# Varying a minibinder against a MerR family regulator

The binder covers a mostly helical surface of a MerR family transcriptional regulator from Priestia, where hydrophobic and aromatic side chains lie among charged ones, many of them acidic.

Target sequence: MEDKTAMNTYLKVEDVANLLEVTPSTISKYYLLFEKNNYRFKRSNKGSLMFSDNDVELFRKLIELKNSPGLTVKKAVVQLLGENIANTTQAIKKVEEELREKFLQLEQGINELGQEMNERFKLINQQVERIAGLTSKIENSTTNSLEDREALIERFEKGTLTADDVLYIMDNLENGERLDLLSKLYDLHYNFNPNHSNVSEIEWED

Starting binder, 68 residues: SPPFTPEQLARDERILDEGDAYLRLALRRFAANPSGDPDADVSAAFRYTSRRFPGYYGALQRRRRRRQ

Predicted structure:
Amino acid sequence: MEDKTAMNTYLKVEDVANLLEVTPSTISKYYLLFEKNNYRFKRSNKGSLMFSDNDVELFRKLIELKNSPGLTVKKAVVQLLGENIANTTQAIKKVEEELREKFLQLEQGINELGQEMNERFKLINQQVERIAGLTSKIENSTTNSLEDREALIERFEKGTLTADDVLYIMDNLENGERLDLLSKLYDLHYNFNPNHSNVSEIEWED
Amino acid sequence: SPPFTPEQLARDERILDEGDAYLRLALRRFAANPSGDPDADVSAAFRYTSRRFPGYYGALQRRRRRRQ
């Protein structure tokens, strides 16, 4: 059992040879075969070979494979590098599948939250409308100003209503008068600007 | 004019309830963040409501006629 901690530790040819109980010339022979087959070893700034823990494991596997009947060292290198690529490809595919599954789960959760939020907004708006109706009735019973109503009608006829004015109409004008004014306001804004303000050019918020 | 069916009246009331709630929401957003053109703000609120609830205008007009 190795007592050494491997933290970006790099070994020289002699160190690898000692670790694997082979000659340094054997390691040199093997690294040249790996490099001939498009495997690249890290080198220091001075050009000296630097073998990682993964590189040492490749050498260990090569030594084990070359002892198998019917394999030359050359064939073992090719087989080992082919297995490494296949294992890496399989690992990448597994991670990609796991990420895809997590993104699908997240998308579903976002959609479910959006649906729940929409239902909650509907309930809140219903309660807000009920409270606003009670408030409007109280205000109408305590402060009935003909001036305020006539000013609102004047702004309606001039086409200068604000969003607050339309909210006031929706909340405070009861009976048929609310429906009459709201219908006329809808005609004014929708029919005078039918497709002139094409909302398909504006990105809709969900 | 011919009478409205109970089914049409029920659909109209649902569209008016939901459309009114959405229109109020749109108007509150513009009241809080005016564009500087009140007419454009109100017009946009009605357009967004009409897009979300295509039957809203028809339901509103049918209810107005029923009150005559």
């Amino acid at each position: 059992m190795e007592d050494k901690t491997a933290m970006n530790t790099y070994l020289k040819v002699e160190d690898v040879a000692n670790l694997l109980e082979v000659t340094p010339s054997t390691i040199s022979k093997y690294y040249l075969l790996f490099e001939k087959n498009n495997y690249r070893f890290k080198r220091s700034n001075k050009g000296s070979l630097m073998f990682s823990d993964n590189d040492v494991e490749l050498f260990r596997k090569l030594i084990e494979l070359k002892n198998s009947p019917g394999l030359t060292v050359k064939k073992a290198v090719v087989q080992l590098l082919g297995e490494n690529i296949a294992n890496t490809t399989q690992a990448i595919k597994k991670v990609e599948e796991e990420l895809r599954e997590k993104f699908l789960q997240l998308e579903q959760g976002i959609n479910e939250l959006g649906q729940e939020m929409n239902e909650r907004f509907k309930l809140i708006n219903q309660q807000v409308e009920r409270i606003a109706g009670l408030t409007s009735k109280i205000e109408n019973s305590t402060t009935n100003s003909l001036e305020d109503r006539e000013a609102l009608i004047e702004r309606f006829e001039k086409g200068t209503l604000t969003a607050d004015d339309v909210l006031y109409i929706m909340d405070n004008l009861e009976n048929g008068e609310r429906l009459d004014l709201l219908s006329k306001l809808y005609d004014l804004h929708y029919n005078f600007n039918p497709n002139h303000s094409n909302v398909s050019e504006i990105e809709w918020e969900d | 004019s011919p009478p409205f069916t109970p089914e049409q009246l029920a659909r109209d009331e649902r569209i008016l309830d939901e459309g009114d709630a959405y229109l109020r929401l749109a108007l509150r957003r513009f009241a809080a963040n005016p564009s500087g053109d009140p007419d454009a703000d109100v017009s946009a609120a009605f357009r967004y409501t009409s897009r979300r609830f295509p039957g809203y205008y028809g339901a509103l007009q049918r209810r107005r006629r029923r009150r005559q």

All structures are computer-generated, and the effects on binding are predicted from those interfaces rather than measured. Every mutation is in the binder, and each variant is built from, and compared with, the best design so far.

## 1. Y48V

Q: What does Y48V do in binder helix 2?

A: Predicted affinity stays about the same. Valine rests against target W204 just as tyrosine does, suggesting that this contact does not need a ring. Binder R47 also gains a salt bridge with target E201, but the starting design stays in place.

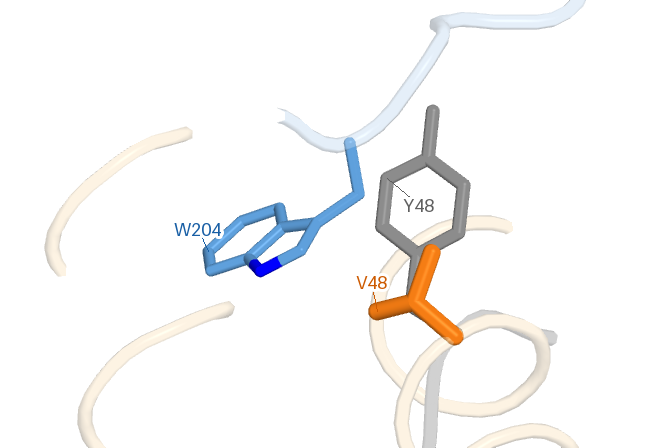
Y48V beside target W204, with the old side chain gray, the new one orange and target residues blue. Dashes in these pictures mark polar contacts in a single prediction; only those that persist from model to model count as bonds in the text.

## 2. F4P+D39E+R47F

Q: How does F4P+D39E+R47F fare?

A: Predicted affinity increases, and all three mutations carry forward. In helix 2, arginine's contact with target S197 gives way to phenylalanine packing against target F192 and P194, plausible partners for a nonpolar ring. Binder loop position 4 has no stable contact, and position 39 only grazes the target, before and after. No single mutation can be credited.

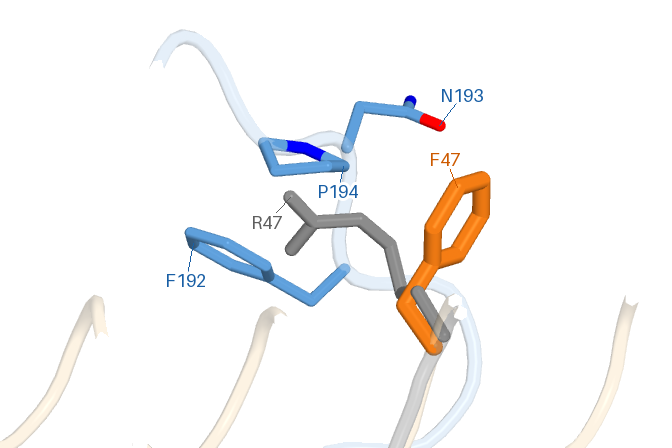
R47F with target F192, N193 and P194.

## 3. R24M+Y57F+L60A

Q: What follows from R24M+Y57F+L60A, across helices 1 and 3?

A: Predicted affinity decreases sharply, and the variant cannot be placed reliably. Methionine cannot reproduce binder R24's salt bridge with target D171, phenylalanine lacks the hydroxyl for hydrogen bonding to target D187, and alanine offers less bulk against target L179, L182 and Y186. Any of these losses could contribute.

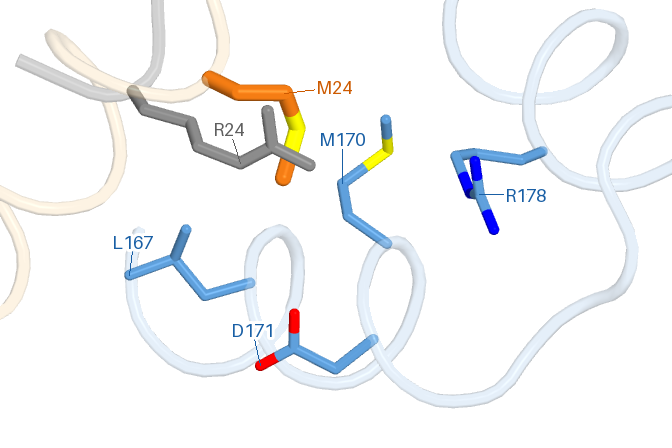
R24M with target L167, M170, D171 and R178.

## 4. R52K

Q: Does R52K, in helix 2, make a difference?

A: There is little change in predicted affinity. The positive charge is preserved, and neither side chain holds a lasting contact with the target. Some packing changes along binder helix 1, but the mutation is not kept.

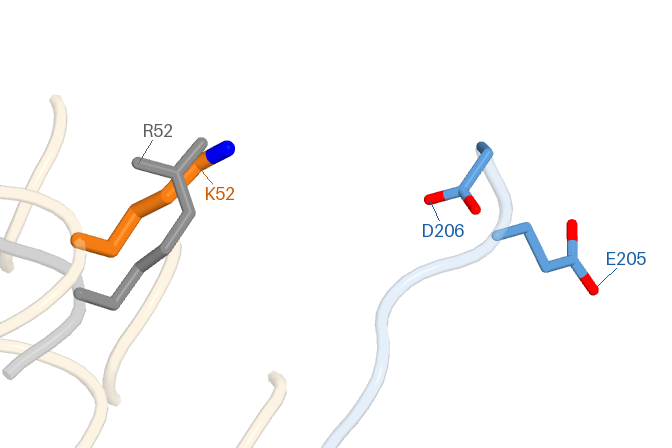
R52K with target E205 and D206.

## 5. D41T

Q: What happens with D41T, also in helix 2?

A: Predicted affinity decreases, and the binding geometry becomes uncertain. Binder D41 has no stable target partner, so the contacts do not explain the result.

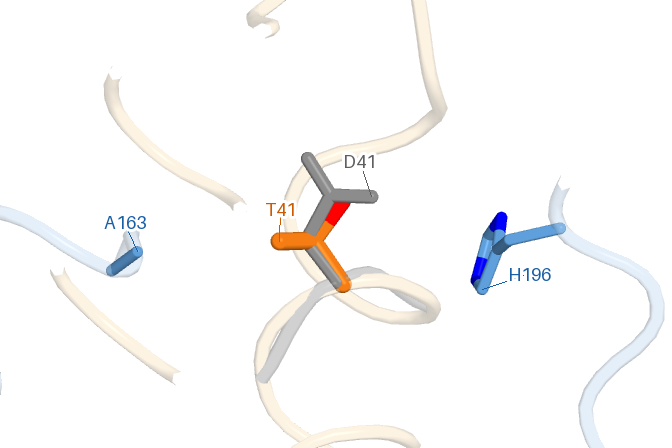
D41T with target A163 and H196.

## 6. S35A+A44Q+R52N

Q: How does S35A+A44Q+R52N compare?

A: It decreases predicted affinity and yields no dependable model of the complex. Beforehand, binder S35 in a loop and R52 in helix 2 have no consistent target contacts, while A44 just brushes target F192 and P194. These sparse contacts leave the cause unresolved.

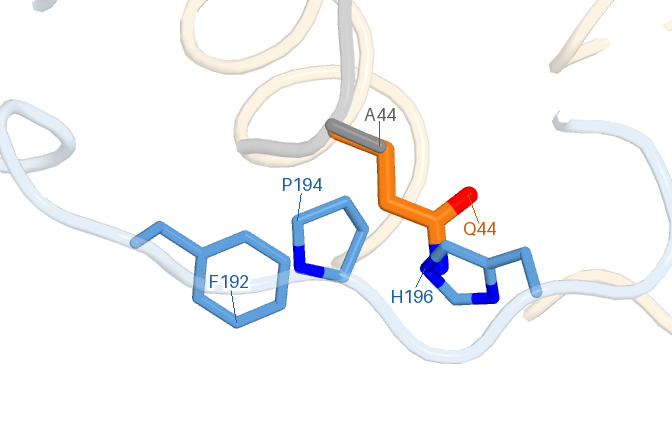
A44Q with target F192, P194 and H196.

## 7. N33H+F46M+R52H

Q: What is the effect of N33H+F46M+R52H?

A: Predicted affinity holds roughly level, and the set is not kept. Methionine at binder position 46 retains packing with target L185 and Y186 and the backbone hydrogen bond to Y186, but loses target L182 and H189. A flexible hydrophobic chain may substitute adequately for the ring. Binder H33 makes no steady contact, and H52 only skims target W204.

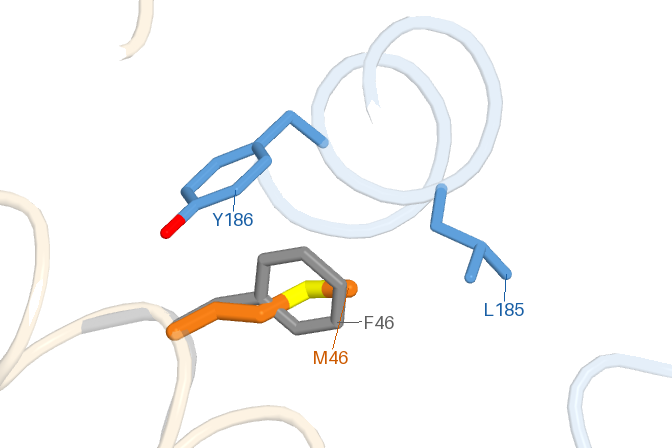
F46M with target L185 and Y186.

## 8. V42Q

Q: What comes of V42Q in helix 2?

A: A large decrease in predicted affinity follows. Binder V42 nestles against target T162, V166 and H189. Glutamine is longer and polar, and probably suits this space poorly, though there is no trustworthy pose to confirm it.

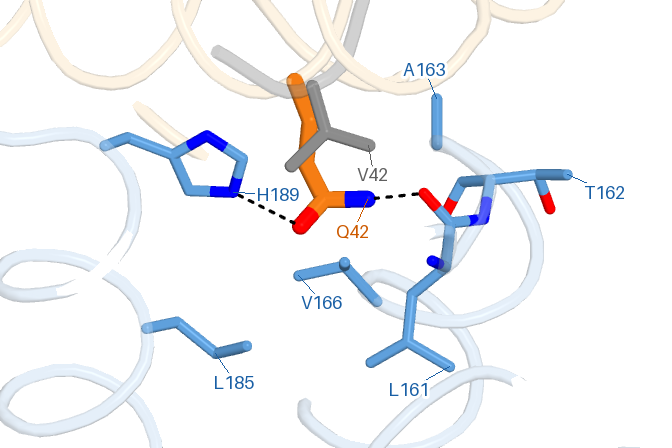
V42Q with target T162, V166, L185 and H189.

## 9. F47Q

Q: And F47Q, further along that helix?

A: Predicted affinity is essentially unchanged. Glutamine lies against target N193 instead of F192 and P194, and the binder shifts, bringing its P4, Q8 and D12 onto target W204. The ring therefore seems dispensable, although the new contacts may compensate for it. The best design so far keeps F47.

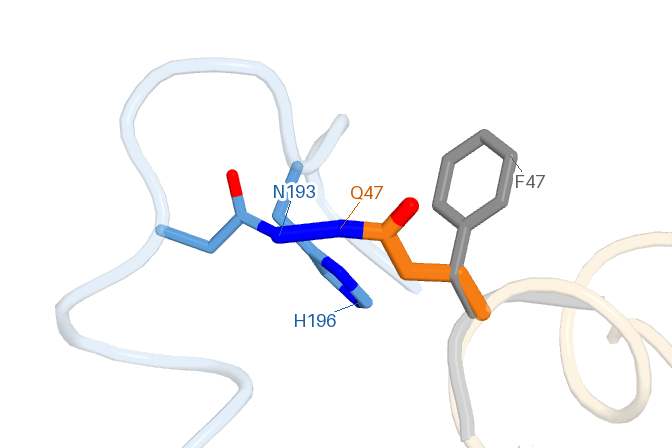
F47Q with target N193 and H196.

## 10. R29L+V42T+F46L

Q: Where does R29L+V42T+F46L lead?

A: Predicted affinity decreases steeply, with no reliable placement of the binder. Threonine resembles valine in shape but would put a hydroxyl near target V166. Leucine may fill the space beside target L182, L185, Y186 and H189 less well than phenylalanine. Binder R29 has only glancing contacts beforehand, but the three effects cannot be separated.

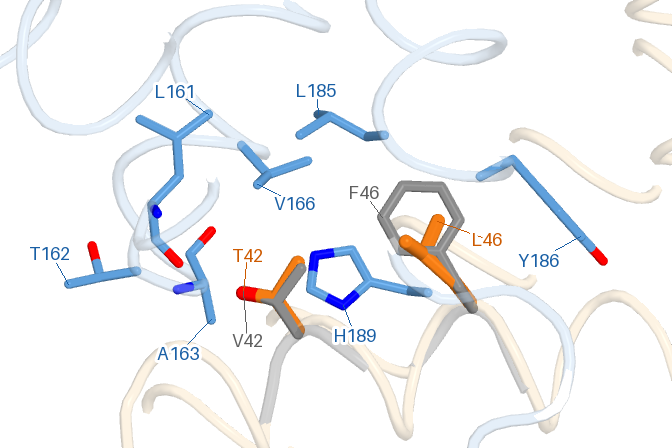
V42T+F46L with target T162, V166, L185, Y186 and H189.

## 11. A44M

Q: What does the longer side chain of A44M do?

A: It leaves predicted affinity about where it is and is not kept. Methionine reaches from helix 2 to target F192, P194 and V199, while binder R64 loses a salt bridge with target D180. The changes may offset each other, or packing here may count for little.

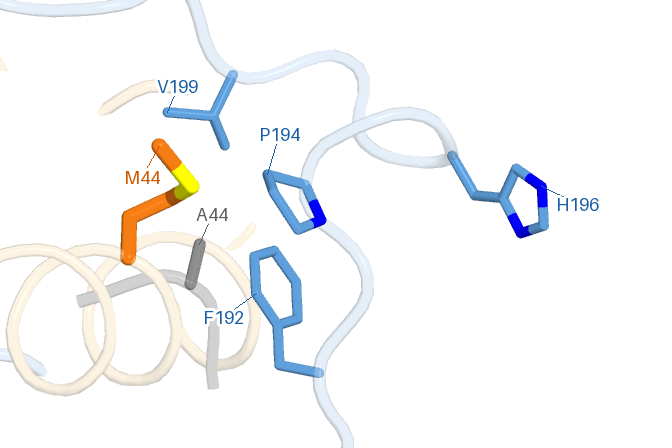
A44M with target F192, P194, H196 and V199.

## 12. R63F

Q: How does the design respond to R63F in helix 3?

A: Predicted affinity increases, making this the best design so far. Phenylalanine keeps the contact with target L179 and adds G176; a leucine and a glycine plausibly suit a flat, nonpolar ring better than a charged group. Binder L16 and L23 also gain packing with target L179 and L182, respectively, although binder R64 loses its salt bridge with target D180.

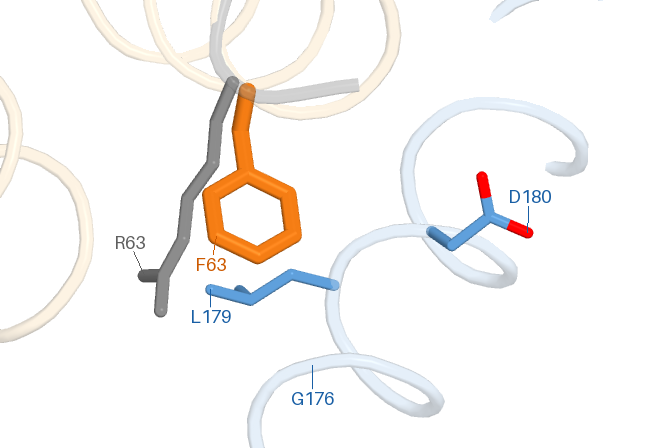
R63F with target G176, L179 and D180.

## 13. E39R

Q: What happens when E39R reverses a charge in helix 2?

A: Predicted affinity increases greatly, and the mutation carries forward. Glutamate hardly reaches the target, whereas arginine lies against target F156, G159 and F192 and hydrogen bonds to the backbone of E157. Its long chain and hydrogen-donating tip seem well matched to aromatic rings beside an accessible backbone. The pose also shifts, bringing binder V42 against target F156 and letting binder S43 hydrogen bond to target N193.

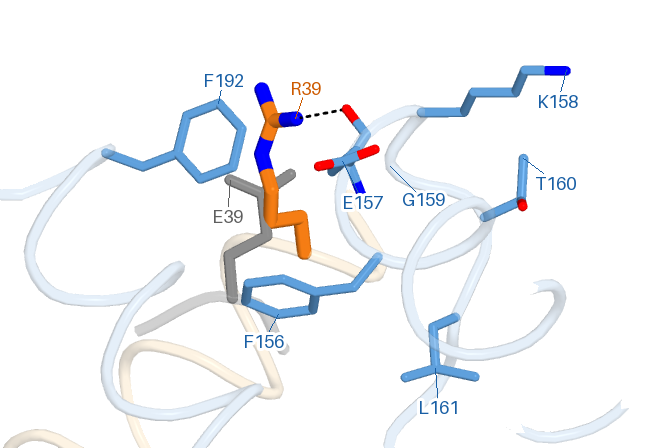
E39R with target F156, E157, G159 and F192.

## 14. L60Y

Q: What does L60Y do in helix 3?

A: It brings a large decrease in predicted affinity. Tyrosine meets the same target residues as leucine: L179, L182, S183 and Y186. However, binder S50 loses its hydrogen bond to target Y190, and binder R64 its packing with target D180 and K184. Despite new contacts elsewhere, the bulkier ring may disturb the fit.

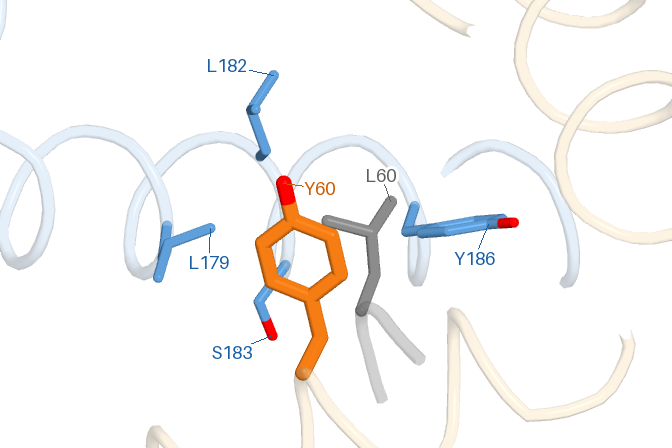
L60Y with target L179, L182, S183 and Y186.

## 15. L27M+R39T+Y57V

Q: How does L27M+R39T+Y57V turn out?

A: Predicted affinity decreases. Binder M27 keeps leucine's partners. Binder T39 loses target F192 and bonds to the backbone of target G159 instead of E157, while binder V57 still touches target Y186 and Y190 but loses the hydrogen bond to D187. Either shortened side chain could matter, but neither is tested alone.

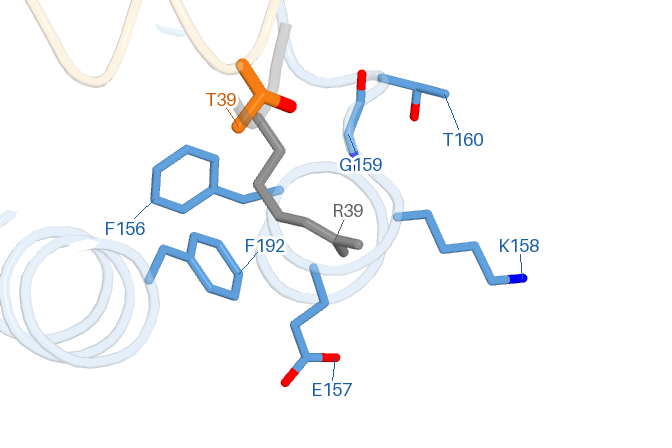
R39T with target F156, E157, G159 and F192.

## 16. L27Y

Q: What is the result of L27Y in helix 1?

A: Predicted affinity decreases markedly. Tyrosine retains the contacts with target A163, V166 and L167 and adds M170. Touching more of the target need not mean fitting it better: this nonpolar patch may accommodate a rigid, hydroxyl-bearing ring poorly.

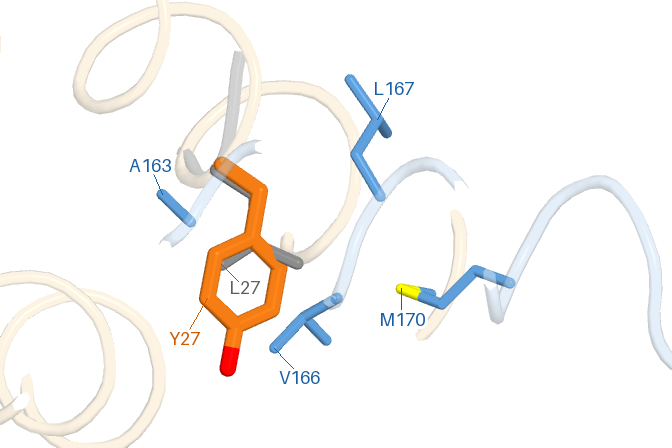
L27Y with target A163, V166, L167 and M170.

## What this target wants from a binder

Variant 13 is the best design overall, with far higher predicted affinity than the start, from which it differs by F4P+D39R+R47F+R63F.

Final sequence: SPPPTPEQLARDERILDEGDAYLRLALRRFAANPSGDPRADVSAAFFYTSRRFPGYYGALQRFRRRRQ

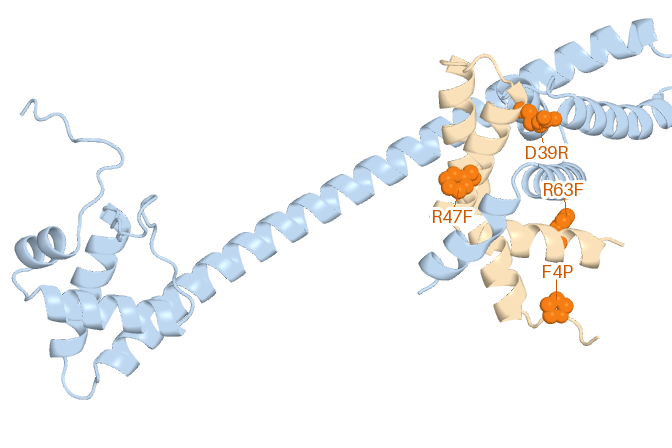
The final complex, with the target pale blue, the binder pale orange and side chains that differ from the start as orange spheres.

The predictions favor a closely fitted hydrophobic center: binder L27 against target A163, V166 and L167, a compact V42 beside target V166, and L60 against target L179, L182 and Y186. Binder position 46 suits phenylalanine, with methionine apparently tolerated.

Around this center, single mutations support arginine at binder position 39, reaching target F156, F192 and the E157 backbone, and phenylalanine at 63, over target G176 and L179. Binder R24 and Y57 make polar contacts with target D171 and D187 that look worth keeping, though the evidence comes only from combined mutations. Binder positions 44, 47, 48 and 52 each tolerate a substitution.

The predictions argue against tyrosine at binder positions 27 and 60, polar side chains at 42 and, for reasons the contacts do not reveal, threonine at 41.